Student: What surface does this antibody Fv cover on its target, a CENP-V/GFA domain-containing protein from Pezizales?

The target sequence: MSQSLTGTCLCASIHFTLPPTPPIKTMACYCHDCRKNSGGPYQTNAMYPASSVEISDTRSTLKSYTIHNTSSGSPKEKLFCGECGCMLFTKPGHYKGEMVVVKTGMLDGDGMERLGLQAELFTRDRPGFCRPLEGCKQIETMPGK

The starting Fv: VH: QVQLQQSRAELARPGASVKMSCKASGYDFTEYSIQWVKQRPGQALEWIGYIFALYGLEKNNQKFKDKATLTADKSSSTAYMQLSSLTSDDSAVYYCARFQSEDEYWGQGTTLTVSS VL: DIVLTQSPAILSVTPGDSVSLSCRASQSIKSNLHWYQQRSHESPRLLITYASQLISGIPSRFSGNGSGTDFTLNINSVETEDFGMYFCQQSKNTPFTFGGGTKLEIK

Modelled complex:
């Protein structure tokens, strides 16, 4: 709860600033959509109220794609840079657009380390070469499911 | 189970201010916003705004910017709405709600009557 | 602001009739359209979310369809408890907005 964290896509056309307060939740998700989106075994996430994340996109390079077949049943919006392809955010339909999930790999400097991770989701899909993260809550699918 | 309990009906004079409450229970108050909605008799619903208790973050409909102030108290799990400079147009039922796509919860409403 | 226009304003029917209620948005809201029922002296009740997803506990005689700007709420074989007001609401952009409503009344 000190300095506000910032993030950028690879081409630097999109910048964002997180509020100085902690995120609502931080998690790694092993579900198949998160593998495809990250290109790795999981996606690391920090959840914030959408209005608290300040986005600068003066060249209008931020694009969206709607994922319809989600575990919650509600559509999810994927937000990515149309120039360099980096995925920066998702917006789950569960919250009717009030929440944004920041992809913490997009954070500048040591931002990813400073936020850390509180939980792992969809651990039933964890590949055999990944070990459970120490100190993280282990959830086979999703919280409350 | 999730419940939103609103404060009792209010009677006020023009020019006054009132502060109504919405007490939440049955969930982590900091994980969701509380929405506020106005409904004049026989009319449509109007969205006033929402408050995130964790940050004290308010988002208002511009129409209500100078009329409504939204606050929250995390320790009591209670959201508040203050209406200022009351006129007869402010006479309405005011609802608080927790919006989400699978389980949506509404308070019972607080009736405000503004009369001279 | 995104304007939602509902039609008809009033729909007079006999129990057992099937009806369709319309909601049209002033610009594309994709599937970000939700349907509410409000009976006299009650809080609004969510029926359909994201245009077509029926809320748990809502009777299957209710259904919704549409995307973009044109949306429909269907009630197959209206029952006496269905009379009241019906509103659409969009969640694409703030300010969130509601339609003017359709009153479903007994003929």

Tutor: Mostly loops. One runs from Gly93 to Glu98, presenting His94, Tyr95 and Lys96, and another from Ser72 to Pro75. The site also takes in a largely nonpolar patch around Ile24, Pro49 and Met99. Binder residues carry H: or L: for the heavy or light chain, target residues have no prefix, and numbering is sequential along each chain. All structures and outcomes here are computed, not measured. Each design is compared with its parent, the best so far.

Student: What does H:S33T + L:Q53F + L:S91P do?

Tutor: H:Ser33 hydrogen-bonds to Glu98, L:Gln53 to the Gly73 backbone, and L:Ser91 grazes Lys96. The set is predicted to be strongly deleterious. No reliable pose emerges, so any reason is an inference: phenylalanine cannot make glutamine's hydrogen bond, and proline may distort its loop.

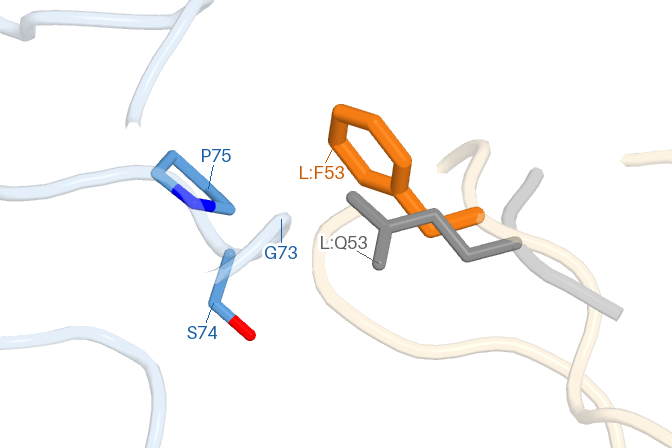
L:Q53F near Gly73, Ser74 and Pro75, with the old side chain gray, the new one orange and target residues blue. Dashes in these pictures mark polar contacts in a single prediction; a bond that most other predictions lack is treated as absent in the text.

Student: And H:Q35S + L:S31W + L:H34R?

Tutor: H:Gln35 hydrogen-bonds to Glu98, L:His34 rests against Lys96, and L:Ser31 has no lasting contact. This too is predicted to be strongly deleterious, with the binding geometry unresolved. Serine may be too short to reach Glu98, and arginine may repel Lys96.

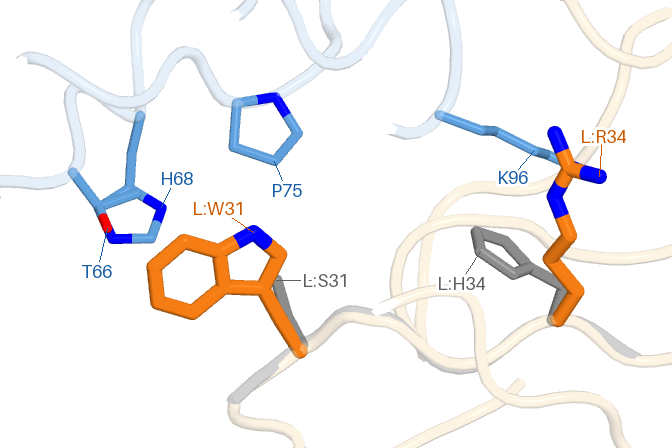
L:H34R + L:S31W laid onto the parent's pose, near Thr66, His68, Pro75 and Lys96.

Student: What about H:E31K alone?

Tutor: H:Glu31 only brushes Ile24, Lys25, Tyr95 and Met99. The swap is predicted to be highly deleterious and leaves no trustworthy pose. Such faint contacts hardly explain that, though a positive charge beside Lys25 may be unwelcome.

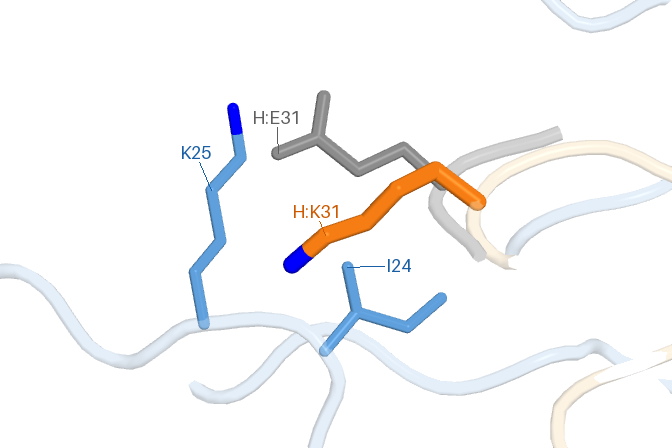
H:E31K beside Ile24 and Lys25.

Student: How does H:E102D fare?

Tutor: H:Glu102, in CDR-H3, hydrogen-bonds to Ser74 and His94 and lies against the histidine. Shortening it is predicted to be neutral, so the parent stays. Aspartate just grazes His94, while H:Ser101 settles against His94 and L:Ser91 against Lys96, perhaps offsetting the lost bonds.

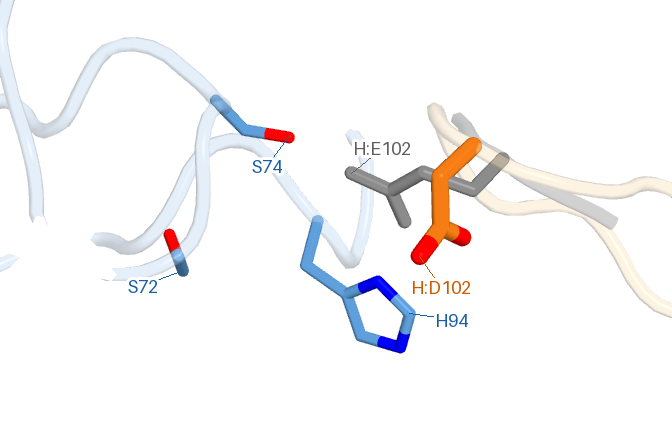
H:E102D with Ser72, Ser74 and His94.

Student: What happens with H:F52M + H:Y55W + L:Y50D?

Tutor: In CDR-H2, H:Phe52 covers Pro49 and Met99, while H:Tyr55 meets Thr21, Pro49 and Ser52 and bonds to the Pro22 backbone. L:Tyr50 lies on Pro75 and Gly93, bonding to the latter's backbone. The design is predicted to be strongly deleterious and cannot be placed with confidence. The original rings probably fit these proline-rich surfaces in ways their replacements cannot.

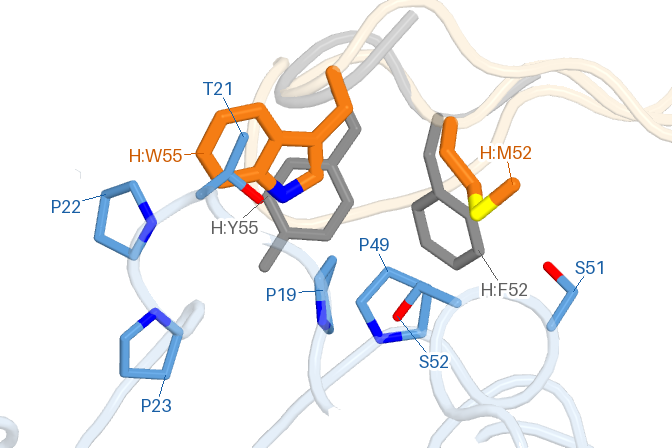
H:Y55W + H:F52M laid onto the parent's pose, near Thr21, Pro22, Pro49 and Ser52.

Student: And H:S101A?

Tutor: H:Ser101 hydrogen-bonds to Ser74, and its backbone pairs with that of His94. Alanine is predicted to be beneficial, and this design becomes the parent. It keeps the backbone bond and nestles against His94, while L:Ser91 gains contact with Lys96 and L:Phe96 with Glu98. A small nonpolar group beside the histidine ring seems worth more than the bond to Ser74.

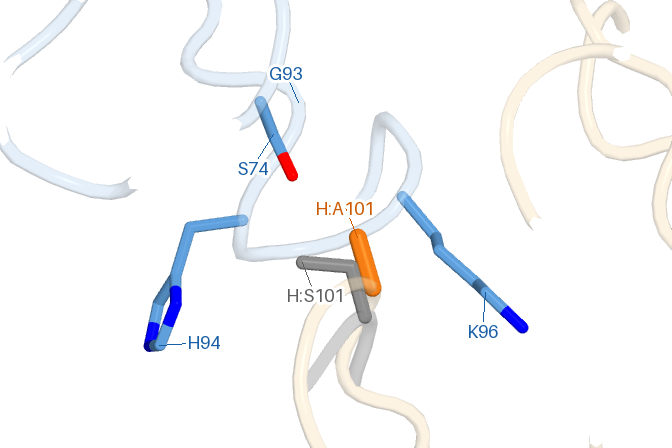
H:S101A with Ser74, Gly93, His94 and Lys96.

Student: What comes of H:F52L + H:F99Y + L:S91V?

Tutor: H:Phe52 sits on Pro49 and Met99, H:Phe99 skims His94, Lys96 and Glu98, and L:Ser91 meets Lys96. Together the swaps are predicted to be severely deleterious, giving no dependable pose. Leucine may cover the nonpolar patch less well, or the added bulk may crowd Lys96.

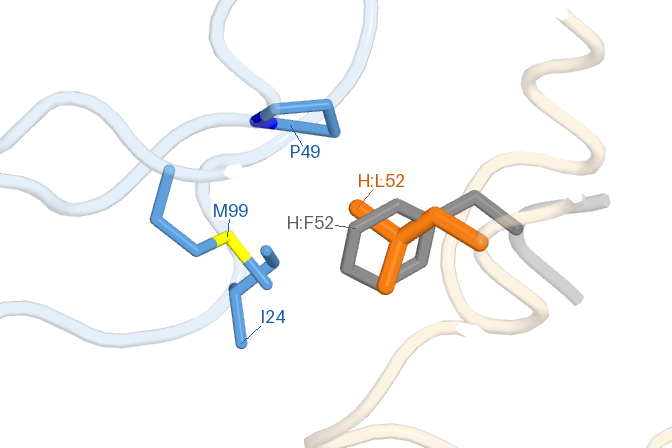
H:F52L laid onto the parent's pose, near Ile24, Pro49 and Met99.

Student: What about L:Q53K?

Tutor: In this parent, L:Gln53 of CDR-L2 lightly touches Gly73, Ser74 and Pro75. The swap is predicted to be neutral and is not kept. Lysine hydrogen-bonds to the Gly73 backbone, but competition from water may leave such a bond worth little.

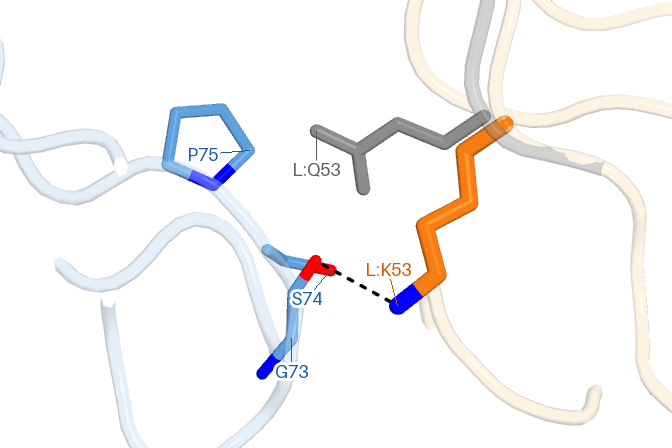
L:Q53K beside Gly73, Ser74 and Pro75.

Student: And H:T30F + H:E102I + L:Y50R?

Tutor: H:Thr30 grazes Ile24, H:Glu102 meets Ser72 and bonds to Ser74 and His94, and L:Tyr50 lies over Pro75 and Gly93. The result is predicted to be strongly deleterious, with the pose uncertain. Isoleucine cannot make those side-chain bonds, and arginine lacks tyrosine's ring; either could matter.

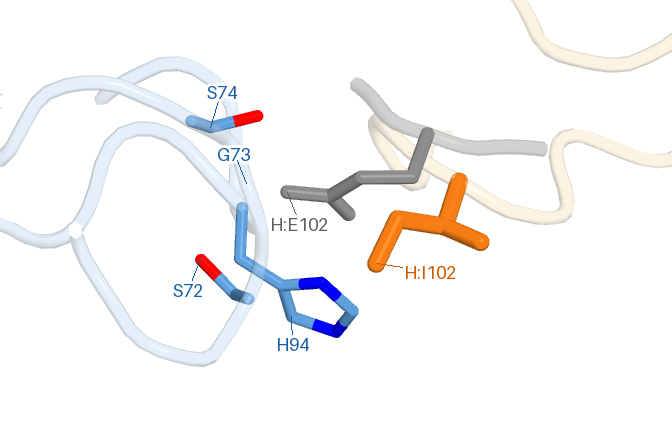
H:E102I laid onto the parent's pose, near Ser72, Gly73, Ser74 and His94.

Student: How about H:E31W + H:E102T + L:Q53Y?

Tutor: H:Glu31 now rests on Ile24 and forms a salt bridge with Lys25. H:Glu102 bonds to Ser74 and His94, and L:Gln53 skims the Gly73 loop. This design is predicted to be highly deleterious. Tryptophan reaches Lys25, Met47 and Pro143, threonine bonds only to His94, and tyrosine bonds to His68 and meets Pro75. These contacts apparently fail to repay the losses, including the Lys25 salt bridge and another between L:Lys30 and Glu77.

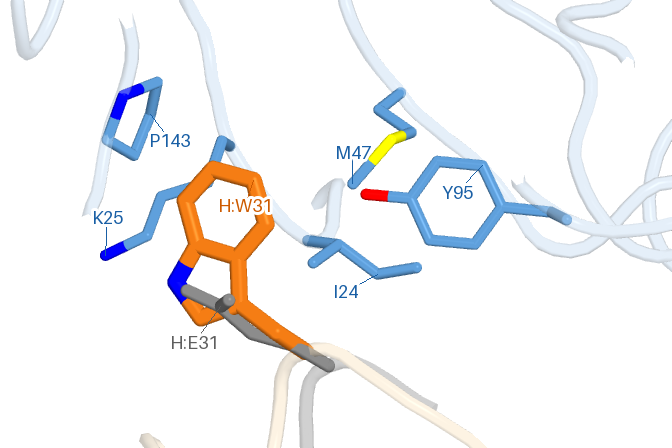
H:E31W with Ile24, Lys25, Met47, Tyr95 and Pro143.

Student: What does H:Y32W + H:Y50R + L:S91D do?

Tutor: H:Tyr32 lies against His94 and Tyr95, bonding to the histidine. H:Tyr50 bonds to Ser51 and touches Glu98, and L:Ser91 touches Lys96. The combination is predicted to be deleterious. Tryptophan keeps the packing without the bond, arginine keeps Ser51 and forms a salt bridge with Glu98, and aspartate scarcely reaches Lys96. Meanwhile H:Gln35 loses Glu98 and L:Lys30 loses Glu77, so the rearrangement may cost more than the new bridge supplies.

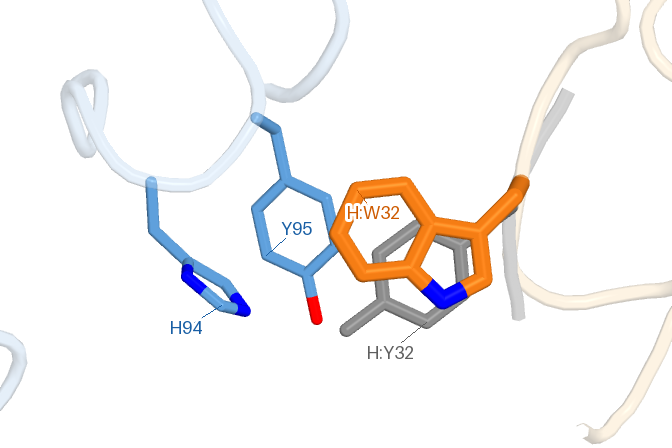
H:Y32W against His94 and Tyr95.

Student: And H:L54R + H:Q100L + L:Q53K?

Tutor: H:Leu54 contacts Ile24, H:Gln100 contacts His94, and L:Gln53 brushes the Gly73 loop. This set is predicted to be beneficial and becomes the parent. Arginine still meets Ile24, leucine spans His94 and Tyr95 while its backbone bonds to Lys96, and lysine touches Gly73 and bonds to the Ser72 backbone. H:Tyr55 gains Ile24 and Tyr48, and H:Leu57 gains Ser51, though H:Glu31 loses its salt bridge and H:Tyr32 loses His94. Since L:Q53K alone is neutral, the heavy-chain swaps probably contribute, perhaps through leucine's nonpolar fit against the rings, but neither is tested alone.

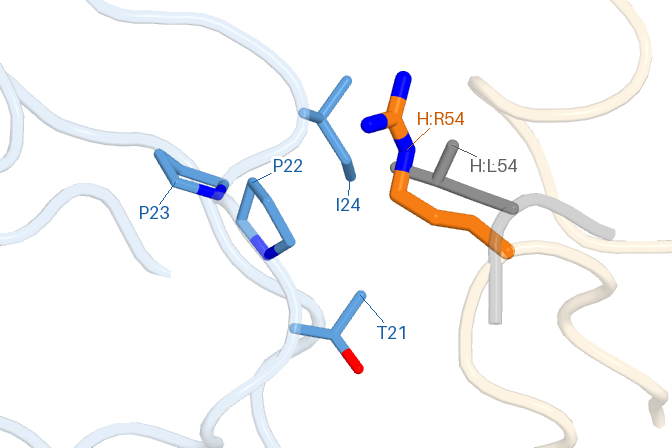
H:L54R beside Thr21, Pro22, Pro23 and Ile24.

Student: What about H:E104I + L:T49S + L:Y50L?

Tutor: H:Glu104 forms a salt bridge with Lys96, which the framework residue L:Thr49 grazes. L:Tyr50 covers Ser74, Pro75 and Gly93. The change is predicted to be strongly deleterious, and no credible pose results. Lys96 would lose its countercharge and Gly93 its hydrogen bond, both plausible costs.

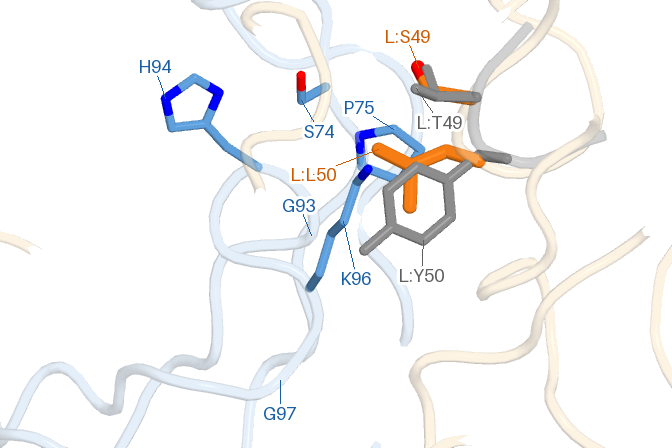
L:Y50L + L:T49S near Ser74, Pro75, Gly93 and Lys96.

Student: How does H:Y32K + L:T49V + L:K53R fare?

Tutor: H:Tyr32 leans on Tyr95, L:Thr49 skims Lys96, and L:Lys53 meets Gly73 and the Ser72 backbone. These swaps are predicted to be severely deleterious. Without a reliable pose the cause is unclear, although losing the ring against Tyr95 is a candidate.

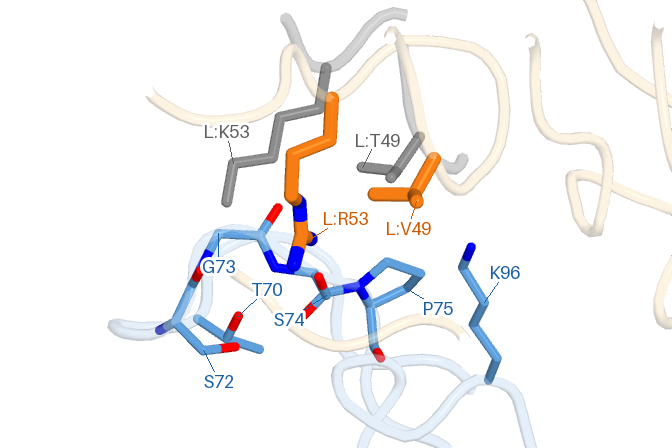
L:K53R + L:T49V laid onto the parent's pose, near Ser72, Gly73, Pro75 and Lys96.

Student: And H:R54E + H:Y55D + L:S91Y?

Tutor: H:Arg54 touches Ile24, and L:Ser91 now only grazes Lys96. H:Tyr55 sits among Pro19, Thr21, Ile24, Tyr48 and Pro49, bonding to the backbones of Pro22 and Ile24. The design is predicted to be strongly deleterious, its placement unresolved. Carboxylates probably suit this nonpolar patch poorly, and tyrosine may crowd Lys96.

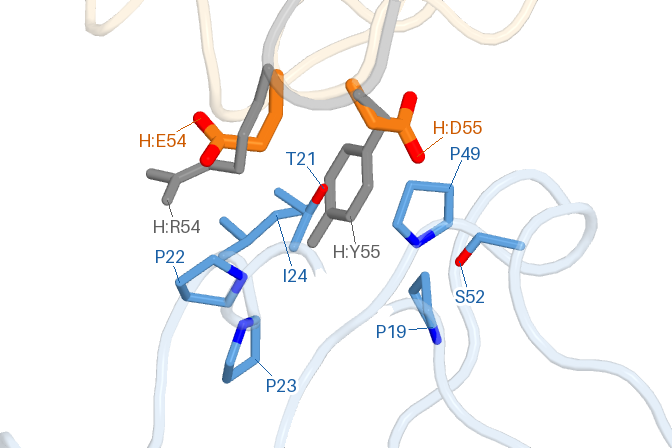
H:Y55D + H:R54E laid onto the parent's pose, near Pro19, Thr21, Pro22, Ile24 and Pro49.

Student: What happens with H:I34M + H:E58I + L:F96R?

Tutor: Neither H:Ile34 nor H:Glu58 has a lasting target contact, and L:Phe96, in CDR-L3, brushes Lys96 and Glu98. The swaps are predicted to be beneficial and are kept. Arginine forms a salt bridge with Glu98 and hydrogen-bonds to the Lys96 backbone, while the new heavy-chain residues still make no regular contact. Charge pairing is the likeliest reason, though indirect effects of the other swaps cannot be excluded.

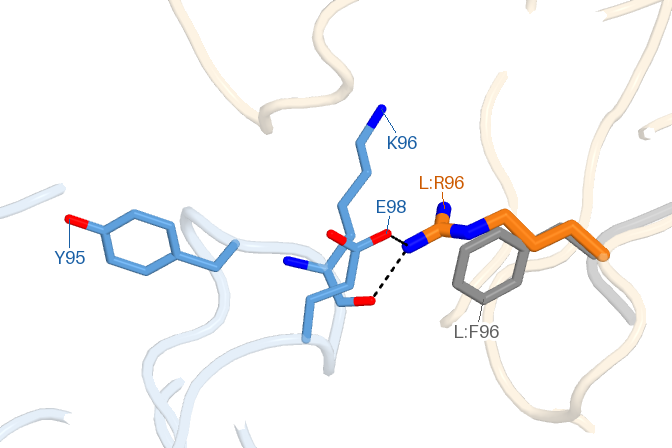
L:F96R with Tyr95, Lys96 and Glu98.

Student: Which design is best overall?

Tutor: That one, which is predicted to be far better than the start. It carries H:I34M + H:L54R + H:E58I + H:Q100L + H:S101A + L:Q53K + L:F96R.

Its sequence: VH: QVQLQQSRAELARPGASVKMSCKASGYDFTEYSMQWVKQRPGQALEWIGYIFARYGLIKNNQKFKDKATLTADKSSSTAYMQLSSLTSDDSAVYYCARFLAEDEYWGQGTTLTVSS VL: DIVLTQSPAILSVTPGDSVSLSCRASQSIKSNLHWYQQRSHESPRLLITYASKLISGIPSRFSGNGSGTDFTLNINSVETEDFGMYFCQQSKNTPRTFGGGTKLEIK

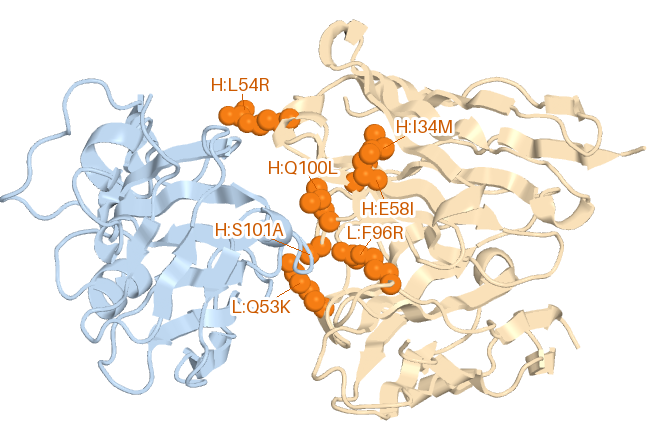
The whole final complex, with the target pale blue, the binder pale orange and side chains that differ from the start as orange spheres.

Student: So what does this target want from a binder?

Tutor: The predictions favor matching the loop from Gly93 to Glu98 residue by residue. His94 and Tyr95 take nonpolar or aromatic partners: H:Ala101, H:Leu100 and H:Tyr32. Lys96 takes an acid, H:Glu104, with L:His34 alongside. Glu98 takes hydrogen bonds from H:Ser33 and H:Gln35 and a positive charge from L:Arg96. On the flanks, they favor aromatic rings: H:Phe52 and H:Tyr55 over Ile24 and Pro49, and L:Tyr50 over Pro75, with the tyrosines also bonding to target backbone.

They disfavor lysine in place of H:Glu31, near Lys25, and designs that replace those rings or trade established polar bonds around Lys96 and Glu98 for new contacts. Most of that evidence comes from grouped swaps, so the predictions support the overall pattern more firmly than any single position.